Biochemist: What surface does this antibody Fv cover on the DUF3168 domain-containing protein from Motilimonas pumila?

The target is: MAFNIEAFLKDTNSDLNLDSISRIVSEYVPYAKVHFDEGCPPFIDKHIKVTVSETDFGEAGDWTADVLLESGELVNQCAKEALLADGSNRIDIKEIGMVQARVRVYFRSDDEQKYTNTMIDLMSFLESIPNAAVYDSNQNKFVE

The starting design is: VH: EVQLQESGPSLVKPSQTLSLTCSVTGDSKTRKFLSWIRKFPGNKLEYMGYIYFGTMINYHPSLKSRISITRDTSKNQYYLQLNSVTTEDTATYYCASYRYVVWGAGTTVTVSS VL: DIVLTQSPATLSVTPGDSVSLSCRASQSVGQGLHWYQQKSHESPRLLIKYAKYLESGIPSRFSGSGSGTDFTLSINSVETEDFGMYFCQQSNNLSYTFGGGTKLEIK

The two are predicted to dock like this:
């Protein structure tokens, strides 16, 4: 099943923008094609697309994930819902109810488990973001 | 800076279960990825498996029927269980971080009667 | 499983020599091939990641090349601290495997 992992940004980070995110993501997935995509449904804003080919023989069957930098009241609403769903009252995530920005990775389905290494690499990218809380919407929990 | 240290018995009898612990200390900014690798006499390295986020788990196919890797978040510890050991499981066991950048010092386990 | 074959098994050299160590994969691993050094009584140390990228803190006399099935670790002007075991490891898919190793020893 397709799913999202989200890093809610506790602070305004002036160094964090699509260009800097693209460079950092490329360090985590050097084997992948990392490029900008100009807002096609379901993602209408400019974002980063990560593409991994299944074989070296040039066979079709690319797998993709999308990395989005999002801000605004909808993000704050998502953060509040994530806090409620988590329910732990952890002090390290208490301030997430006030955040207005996130970095989100949308993972396409991988029913044959061919791209698990790439998913781990992209989740590790999310964990590397300073002053961020990483939320797993499949488990309704902030990553400890 | 992350530090890894393996612990457990140095001697295990054949047919028993080998249980090892990897303790993680240092900067909490570390990734939640932990892998187990072993080195046999004669210097052959074997990947055994990993755990990520406590729920994403992979085992080497040759060990899949008898290996278990688990995590205790509250103690910041990871565990390896290897069932039904034989003398061929005698090795130095290592835990390693994401992309194998940081390795523990290793712990030598002998399987003998 | 992807088999990694390292050659030669042992390489005897004099400090100052330049050497090349080979790793061959039974099927393509793309650029997902990494090199480690292990000296006696030490844990392995990552030297080269993704075939050619030098890990931070590793001397520039180490370099890597190759893609697909044939990979080379090169040491330009071997130093006495370089003697030990060298392993390749593939991470192109879930079945991570290591090569059998090359022992670099003093002649």
């Amino acid at each position: 099943m397709a799913f999202n992992i989200e890093a809610f940004l506790k602070d305004t980070n002036s160094d964090l923008n699509l260009d800097s995110i693209s460079r950092i993501v490329s360090e985590y997935v050097p084997y992948a094609k990392v490029h900008f995509d100009e807002g096609c449904p379901p993602f209408i804003d400019k974002h980063i697309k990560v593409t991994v080919s299944e074989t070296d023989f040039g066979e079709a069957g690319d797998w993709t994930a999308d990395v989005l930098l999002e801000s605004g009241e909808l993000v704050n609403q998502c953060a509040k819902e994530a806090l409620l769903a988590d329910g732990s009252n952890r002090i390290d995530i208490k301030e997430i109810g006030m955040v207005q920005a996130r970095v989100r990775v949308y993972f396409r389905s991988d029913d044959e488990q061919k791209y698990t290494n790439t998913m781990i690499d992209l989740m590790s990218f999310l964990e590397s973001i300073p002053n961020a809380a990483v939320y797993d919407s499949n488990q309704n929990k902030f990553v400890e | 800076e992350v530090q890894l240290q393996e612990s457990g018995p140095s001697l295990v009898k054949p047919s028993q279960t080998l249980s090892l612990t990897c303790s993680v200390t240092g900067d909490s900014k570390t990734r939640k990825f932990l892998s187990w690798i072993r080195k046999f006499p004669g210097n052959k390295l074997e990947y055994m498996g990993y755990i990520y986020f406590g729920t994403m788990i992979n085992y080497h196919p040759s060990l899949k029927s008898r290996i278990s890797i688990t995590r205790d978040t509250s103690k910041n510890q990871y565990y390896l269980q290897l069932n039904s050991v034989t003398t061929e499981d005698t090795a130095t066991y290592y835990c390693a971080s994401y992309r194998y950048v940081v390795w523990g010092a290793g712990t030598t386990v002998t399987v003998s009667s | 499983d992807i088999v990694l074959t390292q050659s030669p098994a042992t390489l005897s050299v004099t400090p100052g020599d330049s050497v090349s160590l080979s790793c061959r994969a039974s099927q393509s691993v793309g650029q997902g091939l990494h090199w480690y050094q292990q000296k006696s009584h030490e844990s392995p140390r990552l030297l080269i990641k993704y075939a050619k990228y030098l890990e931070s803190g590793i001397p520039s006399r180490f370099s890597g090349s190759g893609s697909g099935t044939d990979f080379t670790l090169s040491i330009n002007s071997v130093e006495t601290e370089d003697f030990g075991m060298y392993f390749c490891q593939q991470s192109n898919n879930l079945s991570y495997t290591f090569g059998g190793g090359t022992k670099l020893e003093i002649k």

Structural biologist: Mainly a helical face, with hydrophobic Ile120 and Met123 beside acidic Asp121 and Glu127, plus a patch around Tyr28 and the C-terminal tail. All structures and binding effects here are computed, not measured. Binder residues are marked heavy or light, numbered sequentially along each chain; the rest are the target's.

Biochemist: Explain what heavy Tyr98→Arg and light Ser28→Arg do to binding.

Structural biologist: The tyrosine touches Ile120 and Ser124 and hydrogen-bonds to Asp121; the serine has no lasting contact. The swaps impair predicted binding. No reliable pose emerges, so losing the ring's packing is only a possible cause.

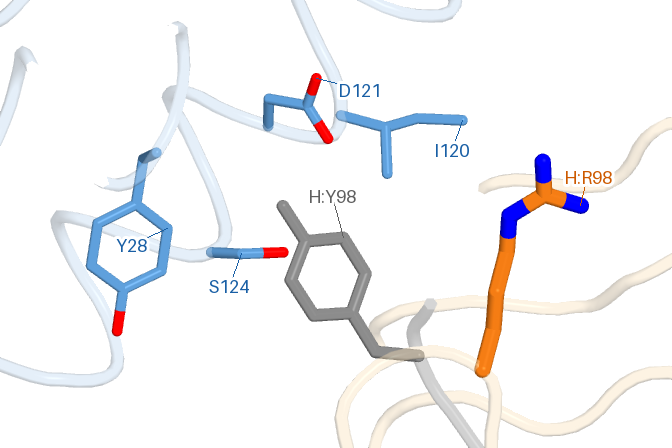
Heavy Tyr98→Arg overlaid on the earlier pose, with the old side chain gray, the new orange, and target Tyr28, Ile120, Asp121 and Ser124 blue. These views use one predicted model apiece and draw its polar contacts as dashes; some don't hold up in repeat predictions, and the text doesn't count them.

Biochemist: Is a mutant with heavy Met56→Phe and light Gly32→His worse than the incumbent, our best so far?

Structural biologist: The methionine rests on Met123; the glycine has no regular partner. No, it is predicted to bind better and becomes the incumbent. The phenylalanine contacts Phe3 and Met123, and the histidine meets Tyr31. Either ring may help by burying more surface.

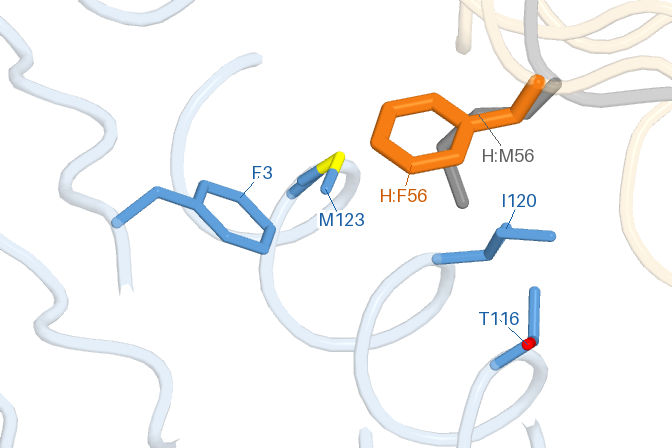
Heavy Met56→Phe with target Phe3, Thr116, Ile120 and Met123.

Biochemist: Do heavy Phe53→Ser, heavy Tyr98→Gly and light Ser91→Tyr make the association less stable?

Structural biologist: The phenylalanine touches Met123, Glu127 and Val143, heavy Tyr98 holds Asp121, and light Ser91 makes a backbone hydrogen bond with Asn117. Yes, the modelled association is far less stable. The pose is uncertain, but removing two interface rings probably costs packing.

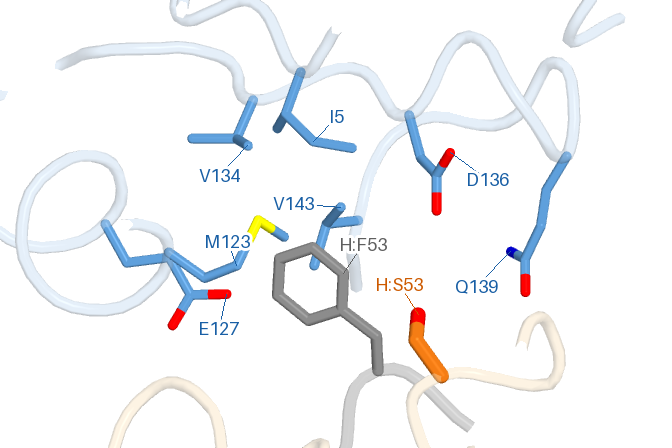
Heavy Phe53→Ser with target Met123, Glu127 and Val143.

Biochemist: Do heavy Arg99→Lys and light Asn93→Gly compromise recognition?

Structural biologist: The arginine bonds to Tyr28's backbone and pairs with Asp121; the asparagine grazes Asn117. No, predicted recognition is about the same, so the incumbent stays. Both replacements only brush the target, and the contacts don't explain why that costs so little.

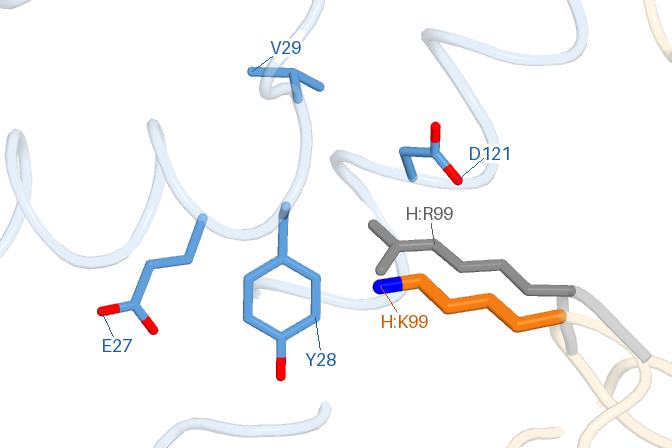
Heavy Arg99→Lys with target Tyr28 and Asp121.

Biochemist: Up, down or flat for heavy Phe53→Arg with light Leu94→Gln?

Structural biologist: The phenylalanine lies against Met123, Glu127 and Val143, the leucine against Gln113 and Thr116. Predicted binding goes up, and both swaps are kept. The arginine retains Val143 and forms salt bridges with Glu127 and Asp136, while the glutamine makes only glancing contact. A cation probably suits this acidic patch better than a ring.

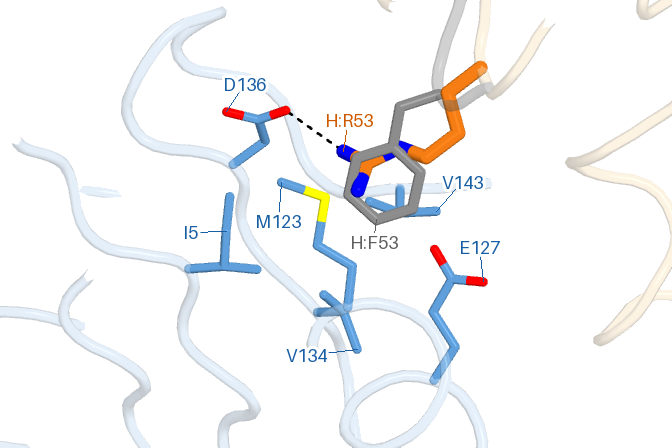
Heavy Phe53→Arg with target Glu127, Asp136 and Val143.

Biochemist: What do heavy Arg99→Asn and light Tyr53→Phe do?

Structural biologist: The arginine holds Tyr28, and the tyrosine leans on Pro30. The pair impairs computed binding. The phenylalanine keeps Pro30, but the asparagine scarcely reaches Asp121, suggesting it is too short or lacks a useful charge.

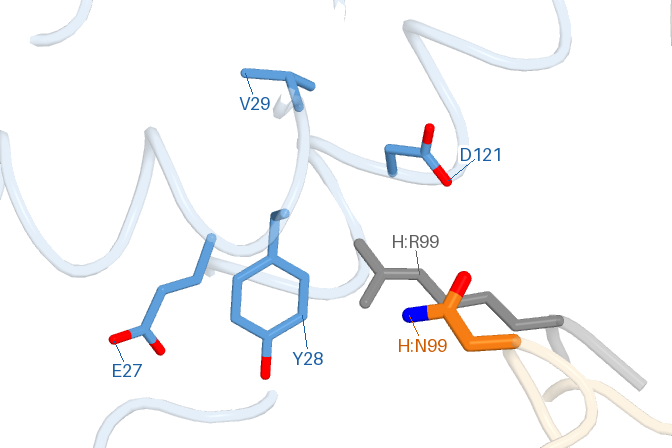
Heavy Arg99→Asn with target Tyr28 and Asp121.

Biochemist: Is the binder worse after heavy Lys29→Arg and heavy Tyr52→Trp?

Structural biologist: The lysine skims Glu127 through Ile129; the tyrosine covers Ile120 and Met123 and hydrogen-bonds to Glu127. Yes, it is predicted to bind worse. The arginine stays peripheral. Tryptophan adds Met119 but loses the hydrogen bond, and heavy Phe56 loses Thr116 and Met123, perhaps through crowding.

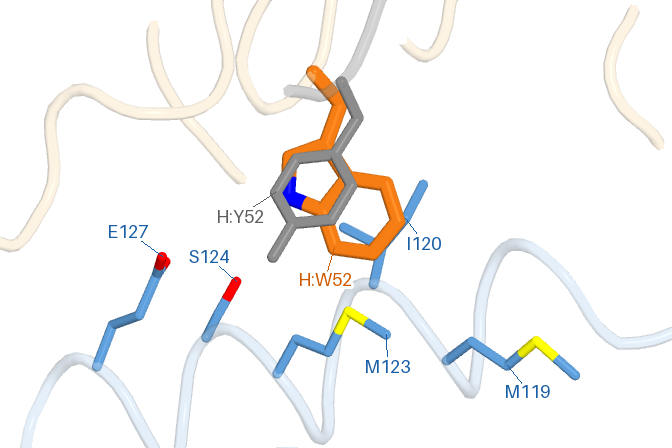
Heavy Tyr52→Trp with target Met119, Ile120, Met123 and Glu127.

Biochemist: Do heavy Tyr52→Asn, light Ser28→Pro and light Tyr53→Ala destabilize the complex?

Structural biologist: The heavy tyrosine spans Ile120, Met123 and Glu127, the serine grazes Thr55, and the light tyrosine touches Pro30. Yes, predicted stability falls sharply. Without a dependable pose, I can only suspect the lost aromatic packing.

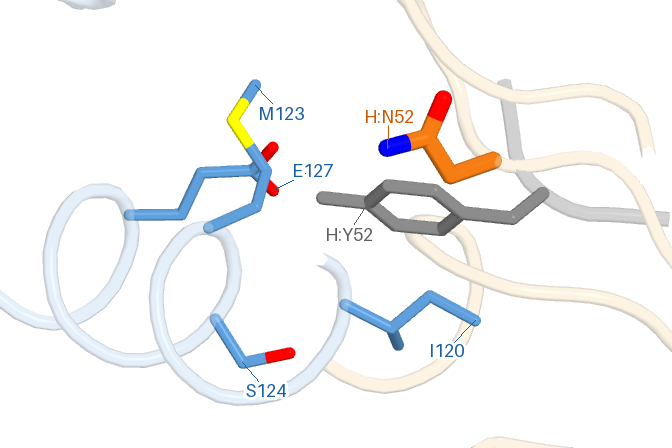
Heavy Tyr52→Asn with target Ile120, Met123 and Glu127.

Biochemist: Does recognition suffer with heavy Thr30→Ser and heavy Lys32→Arg?

Structural biologist: The threonine has no stable contact; the lysine touches Val143 and bonds to Glu144's backbone. No, modelled recognition improves, making this the incumbent. The serine stays unengaged, while the arginine keeps Val143 and gains a salt bridge to Glu127. That plausibly outweighs heavy Tyr98 losing Ile120.

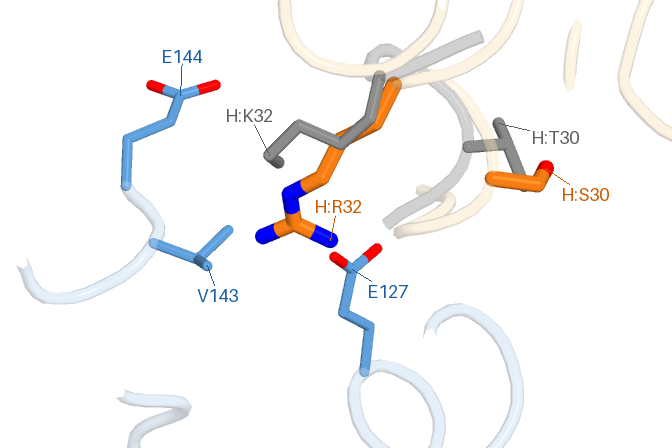
Heavy Lys32→Arg and Thr30→Ser with target Glu127, Val143 and Glu144.

Biochemist: Up, down or flat for heavy Thr55→Glu, heavy Arg99→Lys and light Gly30→Val?

Structural biologist: The threonine brushes Gln139, the arginine bonds to the backbones of Glu27 and Tyr28, and the glycine lacks a steady partner. Up, in the prediction, and all three carry forward. The lysine pairs with Asp121 and the valine meets Glu54, possibly offsetting repulsion between the new glutamate and Asp136. No single swap can take the credit.

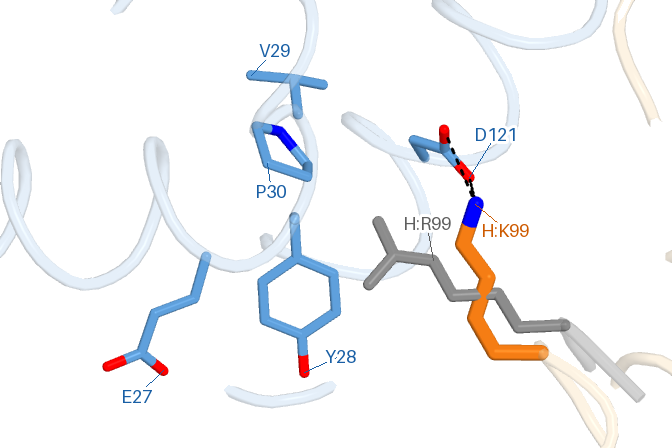
Heavy Arg99→Lys with target Glu27, Tyr28 and Asp121.

Biochemist: Explain the effect of heavy Ser28→Arg with heavy Gly54→Glu.

Structural biologist: Neither original residue consistently touches the target. Predicted binding is essentially unchanged, and the incumbent stands. The replacements find no partners either, which likely explains it.

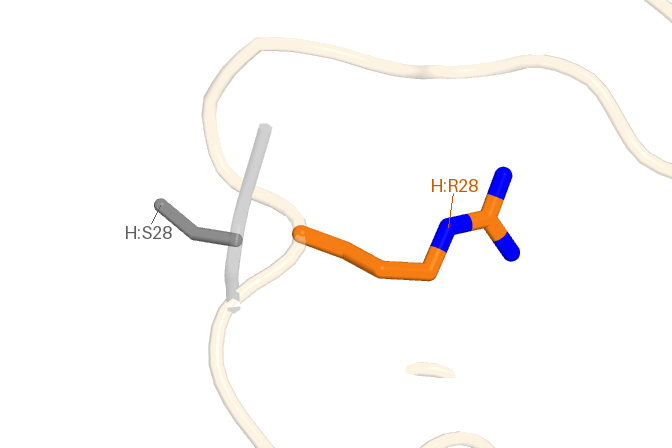
Heavy Ser28→Arg, with the old binder overlaid on the new pose and no target residue near enough to draw.

Biochemist: Is a mutant with heavy Tyr50→Ile and heavy Tyr52→Met worse than the incumbent?

Structural biologist: Both tyrosines press on Ile120, and heavy Tyr52 also engages Met123 and Glu127. Yes, it is expected to bind far worse. Its pose is unresolved, but hydrophobicity alone seems no substitute for these rings and the hydrogen bond to Glu127.

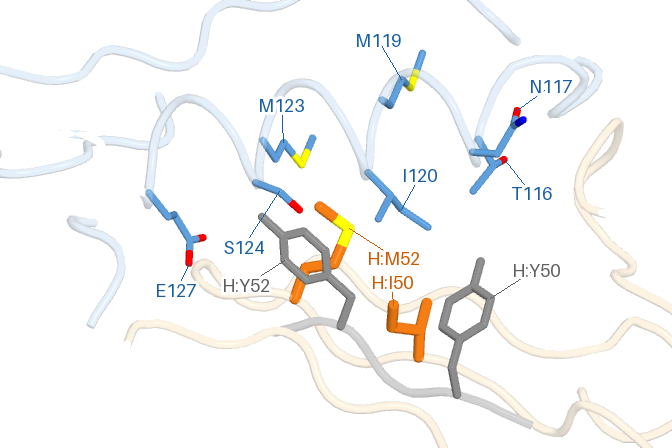
Heavy Tyr52→Met and Tyr50→Ile with target Ile120, Met123 and Glu127.

Biochemist: Do heavy Tyr52→His and heavy Tyr98→Gly loosen the association?

Structural biologist: These tyrosines hydrogen-bond to Glu127 and Asp121, respectively. Yes, the computed association is far less stable. Histidine keeps Ile120 and Met123 but misses Glu127, and glycine holds nothing. Light Tyr50 picks up Asp121, apparently too little compensation.

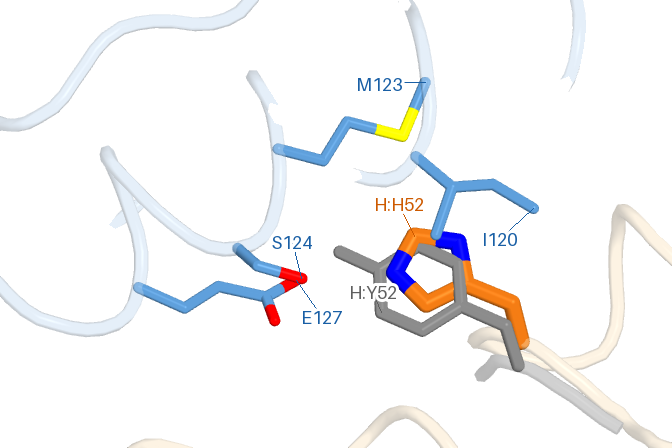
Heavy Tyr52→His with target Ile120, Met123 and Glu127.

Biochemist: Do heavy Arg32→Glu, heavy Phe33→Thr and light Tyr50→Phe compromise recognition?

Structural biologist: The arginine pairs with Glu127, heavy Phe33 touches Ile120, and the tyrosine covers Pro30 and Tyr31. Yes, predicted recognition suffers badly. The pose shifts: the threonine keeps Ile120 and the new phenylalanine Tyr31, but the glutamate disengages and heavy Tyr52 loses Glu127. Charge reversal beside an acidic patch is a likely contributor.

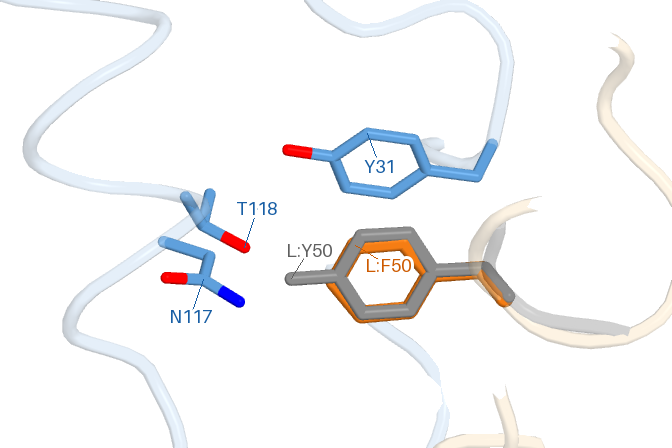
Light Tyr50→Phe, with the old binder overlaid on the new pose, beside target Tyr31, Asn117 and Thr118.

Biochemist: Up, down or flat for heavy Tyr100→Leu and light Asn92→Lys?

Structural biologist: The tyrosine has no persistent contact; the asparagine skims the loop from Thr55 to Gly58. Predicted binding is flat, so neither is kept. The leucine is unengaged and the lysine only grazes Glu54 and Asn117, so both positions seem peripheral.

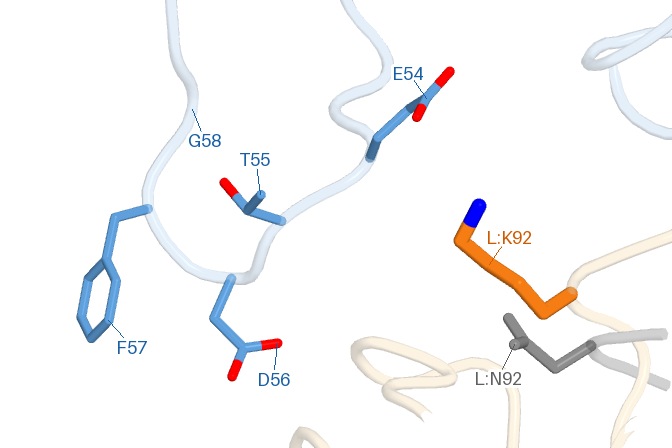
Light Asn92→Lys with target Glu54 through Gly58.

Biochemist: What do heavy Arg53→Leu, light His32→Val and light Tyr96→His do to binding?

Structural biologist: The arginine bridges Glu127 and Asp136, light His32 touches Tyr31, and the tyrosine hydrogen-bonds to Asn117. The swaps greatly impair modelled binding. Leucine keeps Val143 and valine keeps Tyr31, but those salt bridges and the hydrogen bond vanish, probably driving the decline.

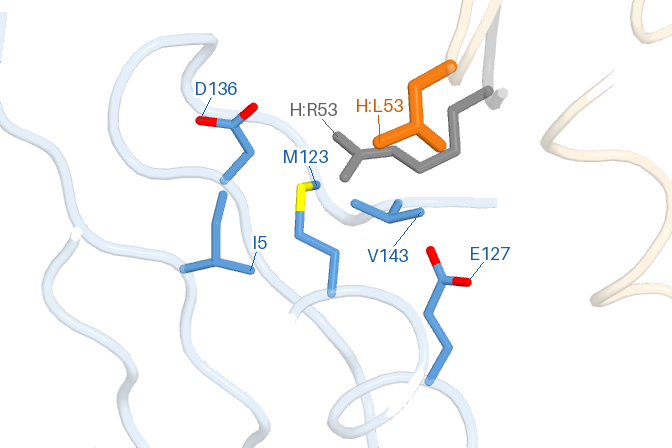
Heavy Arg53→Leu with target Glu127, Asp136 and Val143.

Biochemist: Is the binder worse with heavy Phe33→Leu, light Ser91→Val and light Tyr96→His?

Structural biologist: The phenylalanine sits on Ile120; the serine brushes Asn117, to which the tyrosine bonds. No, it is predicted to bind about the same, and the incumbent remains. Leucine keeps Ile120, valine grazes Asn117, and histidine loses the bond. That bond may be dispensable, or offset by new contacts from light Asn92 and light Asn93 to Asp56.

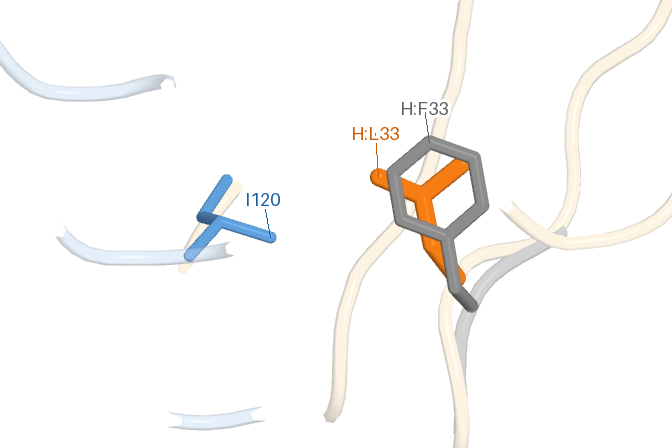
Heavy Phe33→Leu with target Ile120.

Biochemist: Which design is best overall?

Structural biologist: The one carrying heavy Thr30→Ser, Lys32→Arg, Phe53→Arg, Thr55→Glu, Met56→Phe and Arg99→Lys, with light Gly30→Val, Gly32→His and Leu94→Gln. It is predicted to bind far better than the start, with a confidently modelled interface.

Its sequence is: VH: EVQLQESGPSLVKPSQTLSLTCSVTGDSKSRRFLSWIRKFPGNKLEYMGYIYRGEFINYHPSLKSRISITRDTSKNQYYLQLNSVTTEDTATYYCASYKYVVWGAGTTVTVSS VL: DIVLTQSPATLSVTPGDSVSLSCRASQSVVQHLHWYQQKSHESPRLLIKYAKYLESGIPSRFSGSGSGTDFTLSINSVETEDFGMYFCQQSNNQSYTFGGGTKLEIK

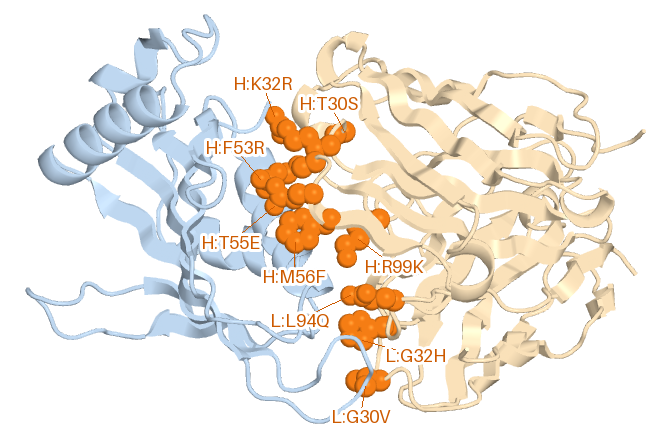
The whole final complex, with the target pale blue, the binder pale orange and side chains that differ from the start as orange spheres.

Biochemist: So what does this target want from a binder?

Structural biologist: The predictions favor an aromatic core bordered by positive charge. Heavy Tyr50, Tyr52 and Phe56 cover the helix around target Ile120, while heavy Tyr52 and heavy Tyr98 hydrogen-bond to Glu127 and Asp121. Arginines at heavy 32 and 53 suit the acidic patch around Glu127, and heavy 99 takes lysine or arginine near Asp121. Light His32, Tyr50 and Tyr53 lay rings over target Pro30 and Tyr31.

They disfavor replacing heavy Tyr52 or heavy Tyr98, and removing the positive charge at heavy 32, 53 or 99. Since every mutant combines swaps, each single-position preference remains an inference.